The target, a Uma2 family endonuclease from Rhodospirillales: MYRSLCEAVEARALPCEVYPDGMTVRIDPSTAFEPDALLRCGEPLDPDAITVEDPLLVVEVVSPSSEGSDTGHKLAGYFRVPSIRHYLIVDPLGRLVIHHQRTEGEEIRTRILTAGTLRLDPPGIEVEIEGFFPKQRREG

The starting design, a 67-residue minibinder: GATLEITVSKPLTDEVLENLNKIIIDAYFEMREKYKDLDEKKLIEVYANILFDKSSKILRIKLTAEQ

Predicted starting complex, target first:
């Protein structure tokens, strides 16, 4: 997942960076989340930054044993941050991606994909869903 | 692959967003628990039906299937 996003950004030469786990997104003075990955575009952050104020895309990885109401609160929380246009929920074992997208007029468009290409616009990248999941087999 | 689109065009209060995501996640795990032996395309169709049932009871959601 992280690598797939990085490759997509690099392929388009976009001024964007993908951050793995460990970066904080502040929702309000008393609320912050740490997504499993995030993508941000613009001027480079301070190398020592641990908080991102303007993420474009956030990713949360779930599993059957760890699902819960937390993902419901996170959708509401994340979309209070104006810069966030995309929230991905990835189930790597179930091989499914849920894409919540903020559209014009404050609408949410949700896509549920099991295969194929996911288009994230902005910033204008395409990512193969298979790169989000464990490989099912190896040659030989 | 199979794709399902859901569009929500109501005022996006925190309550609406929490309910939307809860319905989607609950429907996803219901599908996986009850229908794990179906092929991928059939699973998406089942998922769409579960979502439609849950949303008609709790939220008004416009569902668009592109497959």
């Amino acid at each position: 997942m992280y690598r797939s996003l990085c490759e997509a950004v690099e392929a388009r030469a976009l001024p964007c960076e993908v951050y793995p786990d460990g970066m904080t997104v502040r929702i309000d003075p008393s609320t912050a989340f740490e997504p499993d990955a995030l993508l941000r575009c613009g001027e480079p952050l301070d190398p020592d930054a641990i908080t991102v104020e303007d993420p474009l895309l956030v990713v949360e990885v779930v599993s059957p044993s760890s699902e819960g109401s937390d993902t419901g609160h996170k959708l509401a929380g994340y979309f209070r941050v104006p810069s966030i246009r995309h929230y991905l929920i990835v189930d790597p074992l179930g091989r499914l991606v849920i894409h919540h997208q903020r559209t014009e007029g404050e609408e949410i468009r949700t896509r549920i994909l099991t295969a194929g290409t996911l288009r994230l616009d902005p910033p204008g990248i395409e990512v193969e869903i298979e790169g989000f999941f464990p490989k099912q087999r190896r040659e030989g | 692959g199979a794709t399902l689109e859901i569009t929500v065009s109501k005022p996006l209060t925190d309550e609406v967003l929490e309910n939307l995501n809860k319905i989607i996640i609950d429907a996803y795990f219901e599908m996986r628990e009850k229908y794990k032996d179906l092929d991928e395309k059939k699973l998406i169709e089942v998922y769409a039906n579960i979502l439609f049932d849950k949303s008609s009871k709790i939220l008004r959601i416009k569902l668009t299937a592109e497959q």

The site combines a strand edge with neighbouring helices and loops. The binder's first strand pairs with target Ile108, Thr110 and Ile112. Its first helix covers target Leu75, Ile89, Leu96 and Ile98, with salt bridges to Arg80 and Asp91 at either end, while its second helix reaches Ile112 and Thr114. Below, residues numbered up to 56 are the binder's, and those from 62 upward are the target's. Every structure and binding outcome here is predicted, and none is measured.

Problem: The starting design is the first baseline, meaning the best so far. What does L4I+K22R do to it?

Solution: The model finds this mutant far more likely to bind, and it becomes the baseline. Ile4 keeps leucine's backbone pairing and packing with target Ile112, while Arg22 in the first helix just reaches Ser69. Isoleucine's branched side chain suits strands, which may help, but neither edit is tested alone.

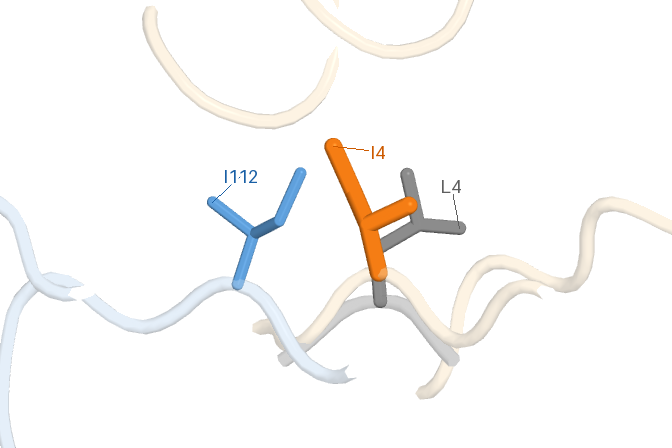
L4I beside target Ile112, with the old side chain gray, the new one orange and the target's residues blue. Throughout, dashed lines are the polar contacts of just the one model drawn; the text counts only contacts that most of the models share.

Problem: How does T3E+I6M+I25Y fare?

Solution: Predicted binding becomes far less likely. On the strand, Glu3 gains a salt bridge to target Arg111 and Met6 stays paired with Thr110. Tyr25 meets Ile89 as isoleucine did. Its ring may be too bulky beneath the helix, though the contacts identify no clear culprit.

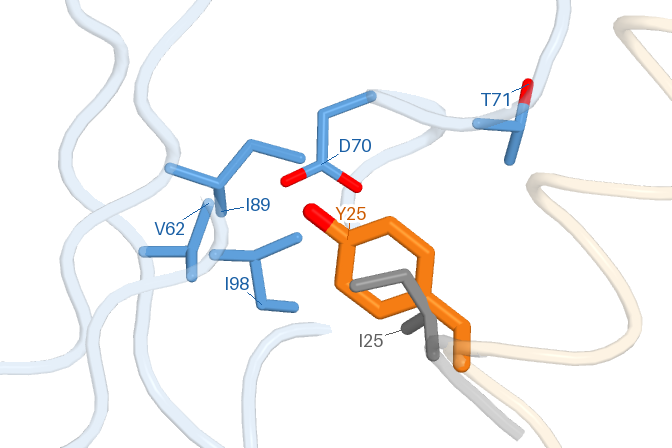
I25Y among target Val62, Thr71, Ile89 and Ile98.

Problem: What follows from L12V+L20I+I24F, in the first helix and the loop before it?

Solution: The mutant is far less likely to bind, by the model, which cannot place it reliably. The old side chains lie against target Ile108, Leu75 and Ile98 respectively. All three replacements are hydrophobic too, so shape probably matters here.

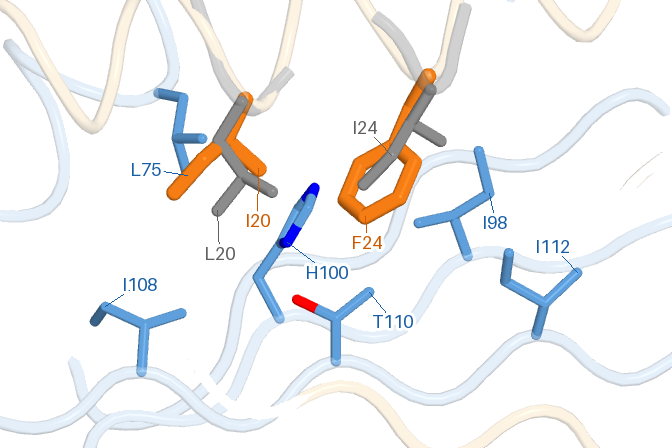
I24F and L20I near target Leu75, Ile98, His100 and Ile108.

Problem: What about V8T, on the pairing strand?

Solution: The computed chance of binding falls. Valine only grazes target Ile108, and the similarly shaped but polar threonine grazes Glu107 and Ile108. Farther off, Glu18 loses Gly72 and Phe29 loses Val62, with no obvious local cause.

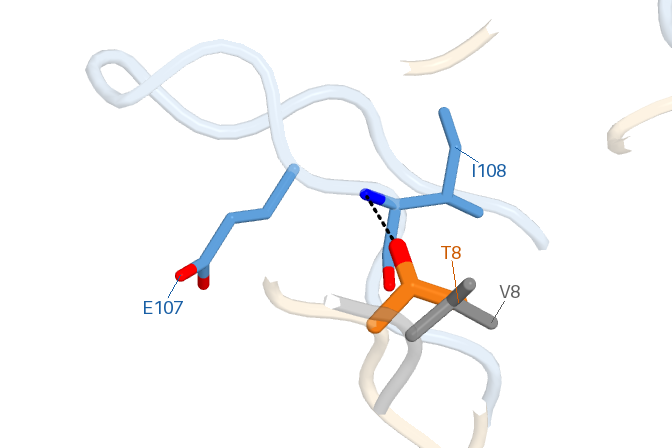
V8T beside target Glu107 and Ile108.

Problem: What happens with D14Y, early in the first helix?

Solution: Binding is predicted to be far less likely, and no dependable complex emerges. Asp14 rests against target Ala76 and forms a salt bridge with Arg80. Tyrosine removes the charge and adds bulk, and either could explain the loss.

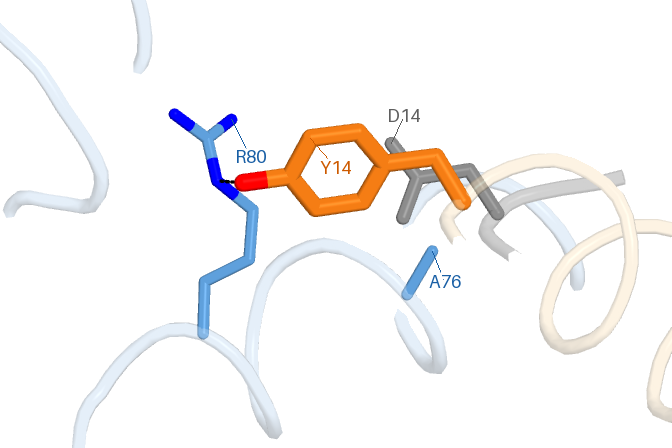
D14Y with target Ala76 and Arg80.

Problem: At that helix's other end, how does Y28N+F29K+R32Q do?

Solution: The model rates it far less likely to bind. Asn28 trades tyrosine's hydrogen bond to target Asp91 for one to the Gly94 backbone, a bond that position 32 loses. Lys29 forms a salt bridge with Glu67 but gives up Val62 and Pro64. The new polar contacts seem a poor substitute for aromatic packing.

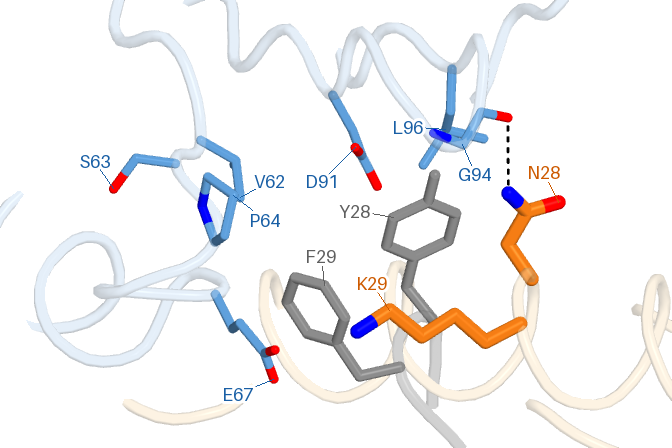
Y28N and F29K near target Val62, Pro64, Glu67, Asp91 and Leu96.

Problem: The baseline still carries only L4I+K22R. What does adding V8T+N21G+I44M do?

Solution: The mutant is more likely to bind, by the model, and all three edits are kept. Gly21 gives up asparagine's hydrogen bonds to target Thr71 and His100, but may let the helix settle closer, since Arg22 now lies against Ser69 and Asp26 bonds to the Gly68 backbone. In the second helix, Met44 reaches Ile112 as well as Thr114. Because V8T alone hurts, the gain probably comes from one or both of its companions.

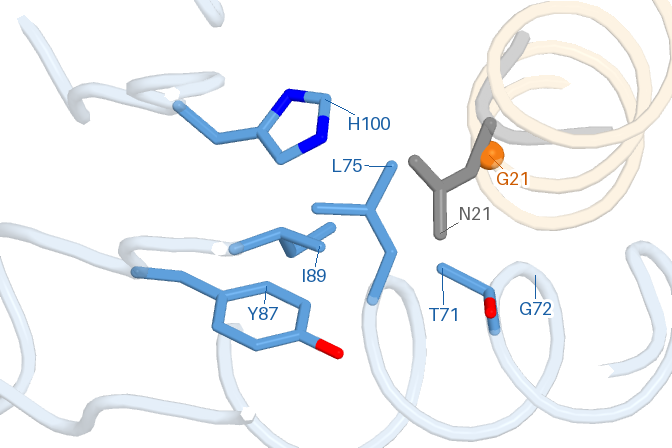
N21G facing target Thr71, Gly72, Leu75 and His100.

Problem: What comes of A2P+M31L?

Solution: Modelled binding becomes more likely, making this the baseline. Pro2, near the chain's start, brushes target Ile112 through Thr114 just as alanine did, and position 31 in the first helix has no lasting contact either way. The contacts do not explain the gain.

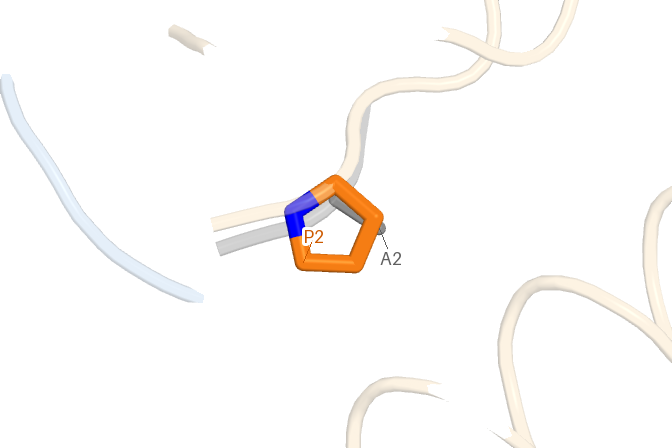
A2P, with no target residue near enough to draw.

Problem: How does T3W+L20W+G21S+F29H compare?

Solution: It is far less likely to bind in the prediction. Trp3 adds target Leu113, and Trp20 adds Ile108 and Thr110. Ser21 meets Gly72, while His29 bonds to the Pro64 backbone but loses Val62 and Ser63. Asp26 also loses its bond to Gly68, suggesting that extra bulk displaces the helix.

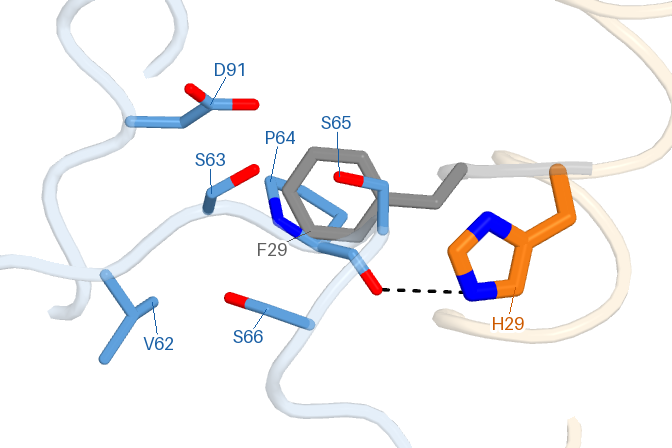
F29H beside target Val62, Ser63, Pro64 and Asp91.

Problem: What is the effect of K10P+Y47F?

Solution: The predicted chance of binding is about the same, so the baseline stays. In the loop after the strand, Pro10 gains contact with target Glu106. In the second helix, Phe47 covers Leu96 and Ile112 as tyrosine did, so the hydroxyl looks dispensable.

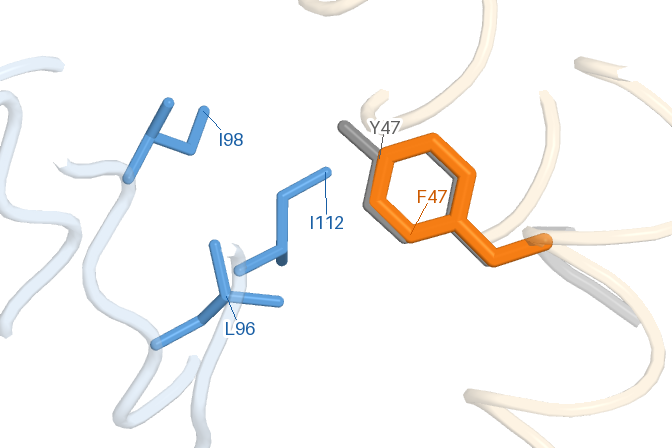
Y47F near target Leu96, Ile98 and Ile112.

Problem: And K10P alone?

Solution: The model sees essentially no change. Pro10 again meets target Glu106, Thr8 pairs with the Ile108 backbone and Ser9 bonds to Glu107. Added contacts need not improve a design.

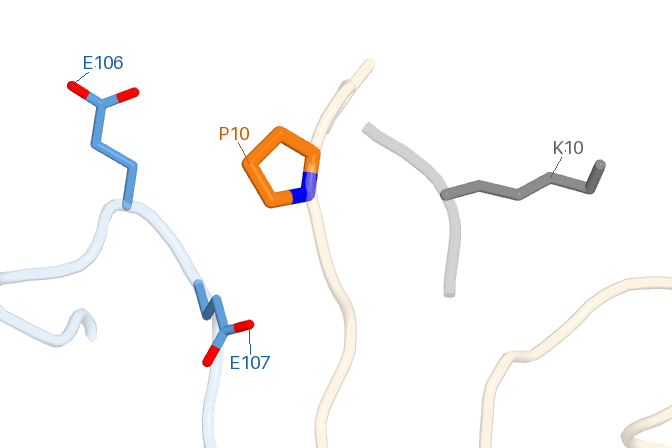
K10P by target Glu106 and Glu107, with the old binder overlaid on the new pose.

Problem: What does E18W do in the first helix?

Solution: The mutant is about as likely to bind as the baseline, by the model. Trp18 keeps target Gly72 and adds His73, but Arg22 loses its packing against Gly68 and Ser69. Gains and losses may cancel.

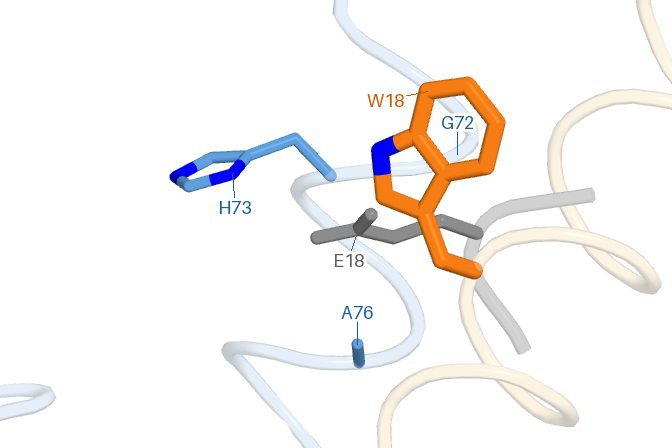
E18W beside target Gly72, His73 and Ala76.

Problem: How does K10P+L43F+S56T turn out?

Solution: The prediction stays roughly level, and nothing is carried forward. Pro10 lies against target Glu106 and Glu107. In the second helix, Phe43 only skims Leu96, as leucine did, and position 56 stays out of the interface.

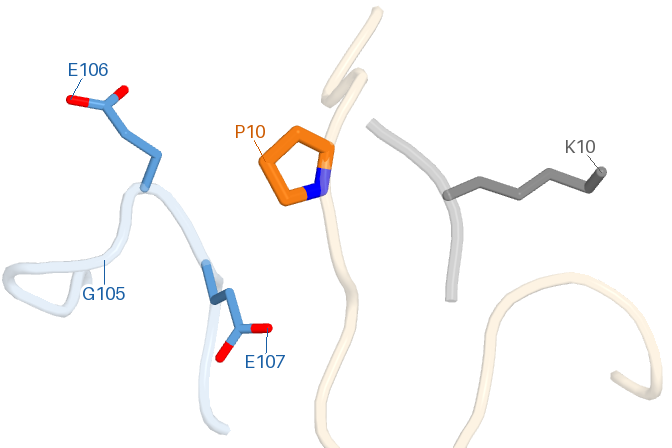
K10P near target Gly105, Glu106 and Glu107, with the old binder superimposed on the new pose.

Problem: What about S55L, also in the second helix?

Solution: By the model, binding is more likely, and the edit joins the baseline. Neither serine nor leucine holds a target contact, yet Thr8 now pairs with target Ile108 and Phe29 reaches Asp91. Leucine favors helices more than serine does, so it may act by steadying the binder's own fold.

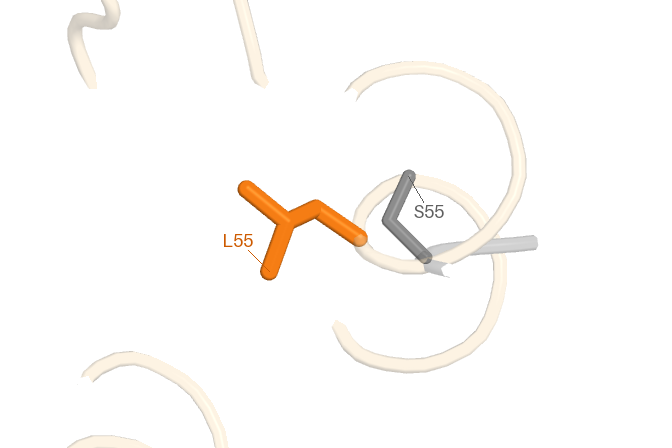
S55L, with no target residue within drawing range.

Problem: What does S9E do on the strand?

Solution: The computed likelihood of binding hardly moves. Ser9 only brushes target Glu107, and Glu9 finds no stable partner, so there seems little to lose.

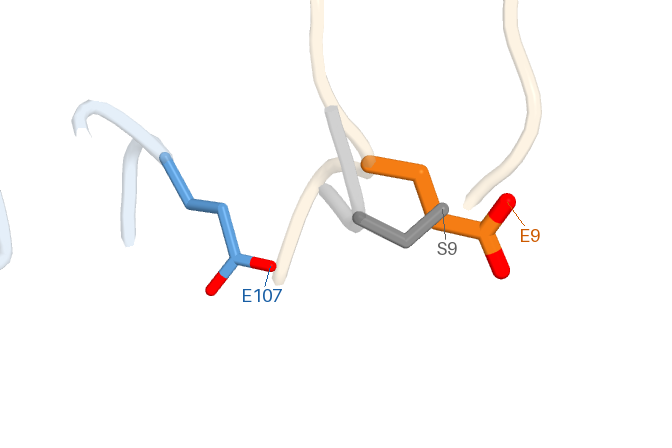
S9E beside target Glu107.

Problem: How does L51F, in the second helix, fare?

Solution: The model puts it on a par with the baseline, which stands. The larger ring turns a glancing touch on target Ile112 into packing, but Ile24 loses Ile98 and Met44 loses Thr114, perhaps an even trade.

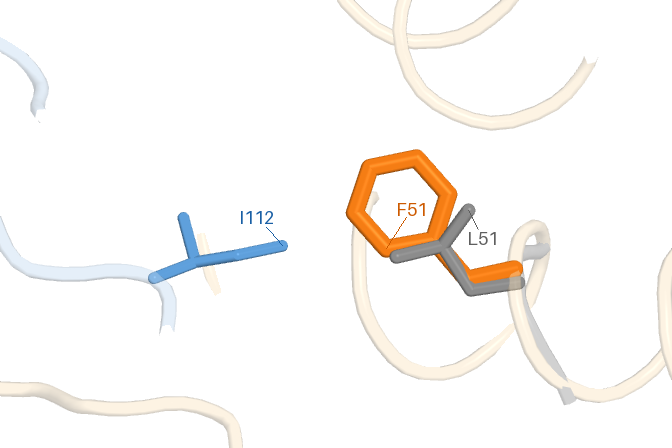
L51F beside target Ile112.

Problem: What results from T7I+K10P+A27N+K36P?

Solution: This mutant is predicted to be more likely to bind and becomes the baseline. Ile7 rests against target Glu107 and Arg109, which threonine only grazed, and Pro10 meets Glu106. Asn27 in the first helix and Pro36 in the following loop make no lasting target contact. K10P was neutral earlier, so Ile7 is a plausible contributor, though it is never isolated.

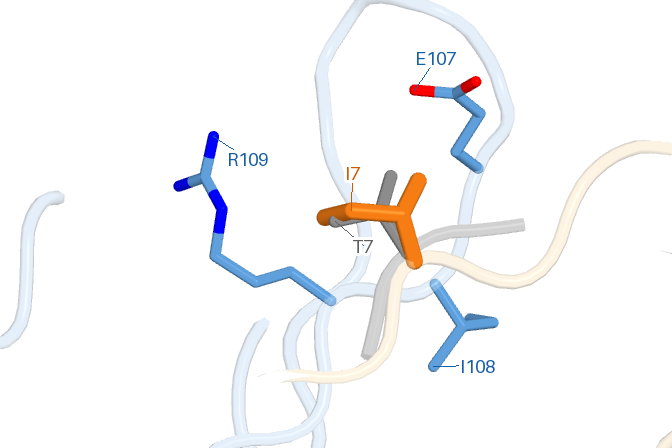
T7I alongside target Glu107, Ile108 and Arg109.

That baseline is the best design overall, and far more likely to bind than the start, by the model. It carries A2P+L4I+T7I+V8T+K10P+N21G+K22R+A27N+M31L+K36P+I44M+S55L, and its interface is predicted with confidence.

The final design: GPTIEIITSPPLTDEVLENLGRIIIDNYFELREKYPDLDEKKLMEVYANILFDKLSKILRIKLTAEQ

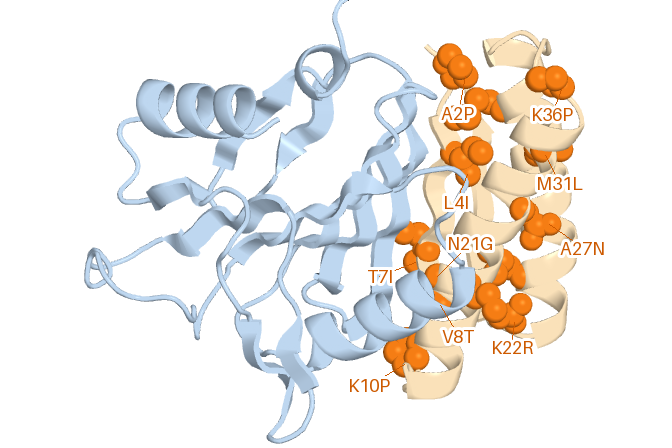
The whole final complex, with the target pale blue, the binder pale orange and side chains that differ from the start as orange spheres.

The predictions favor a binder strand whose positions 4, 6 and 8 pair with target Ile112, Thr110 and Ile108, with isoleucines at 4, 6 and 7 in the best design. Beside it they favor aliphatic side chains at 12, 17, 20, 24 and 25, acidic Asp14 facing Arg80, and aromatic Tyr28 and Phe29 over the patch around Val62, Asp91 and Leu96. Tiny Gly21 against the target helix and Met44 over Ile112 belong to a favored combination, and Leu55 helps from outside the interface.

The changes to avoid are tyrosine at 14, threonine at 8 on its own, and combinations that reshape or enlarge the first helix's contact face or swap its aromatic pair for polar residues. In these predictions, a new salt bridge or hydrogen bond does not rescue such a mutant.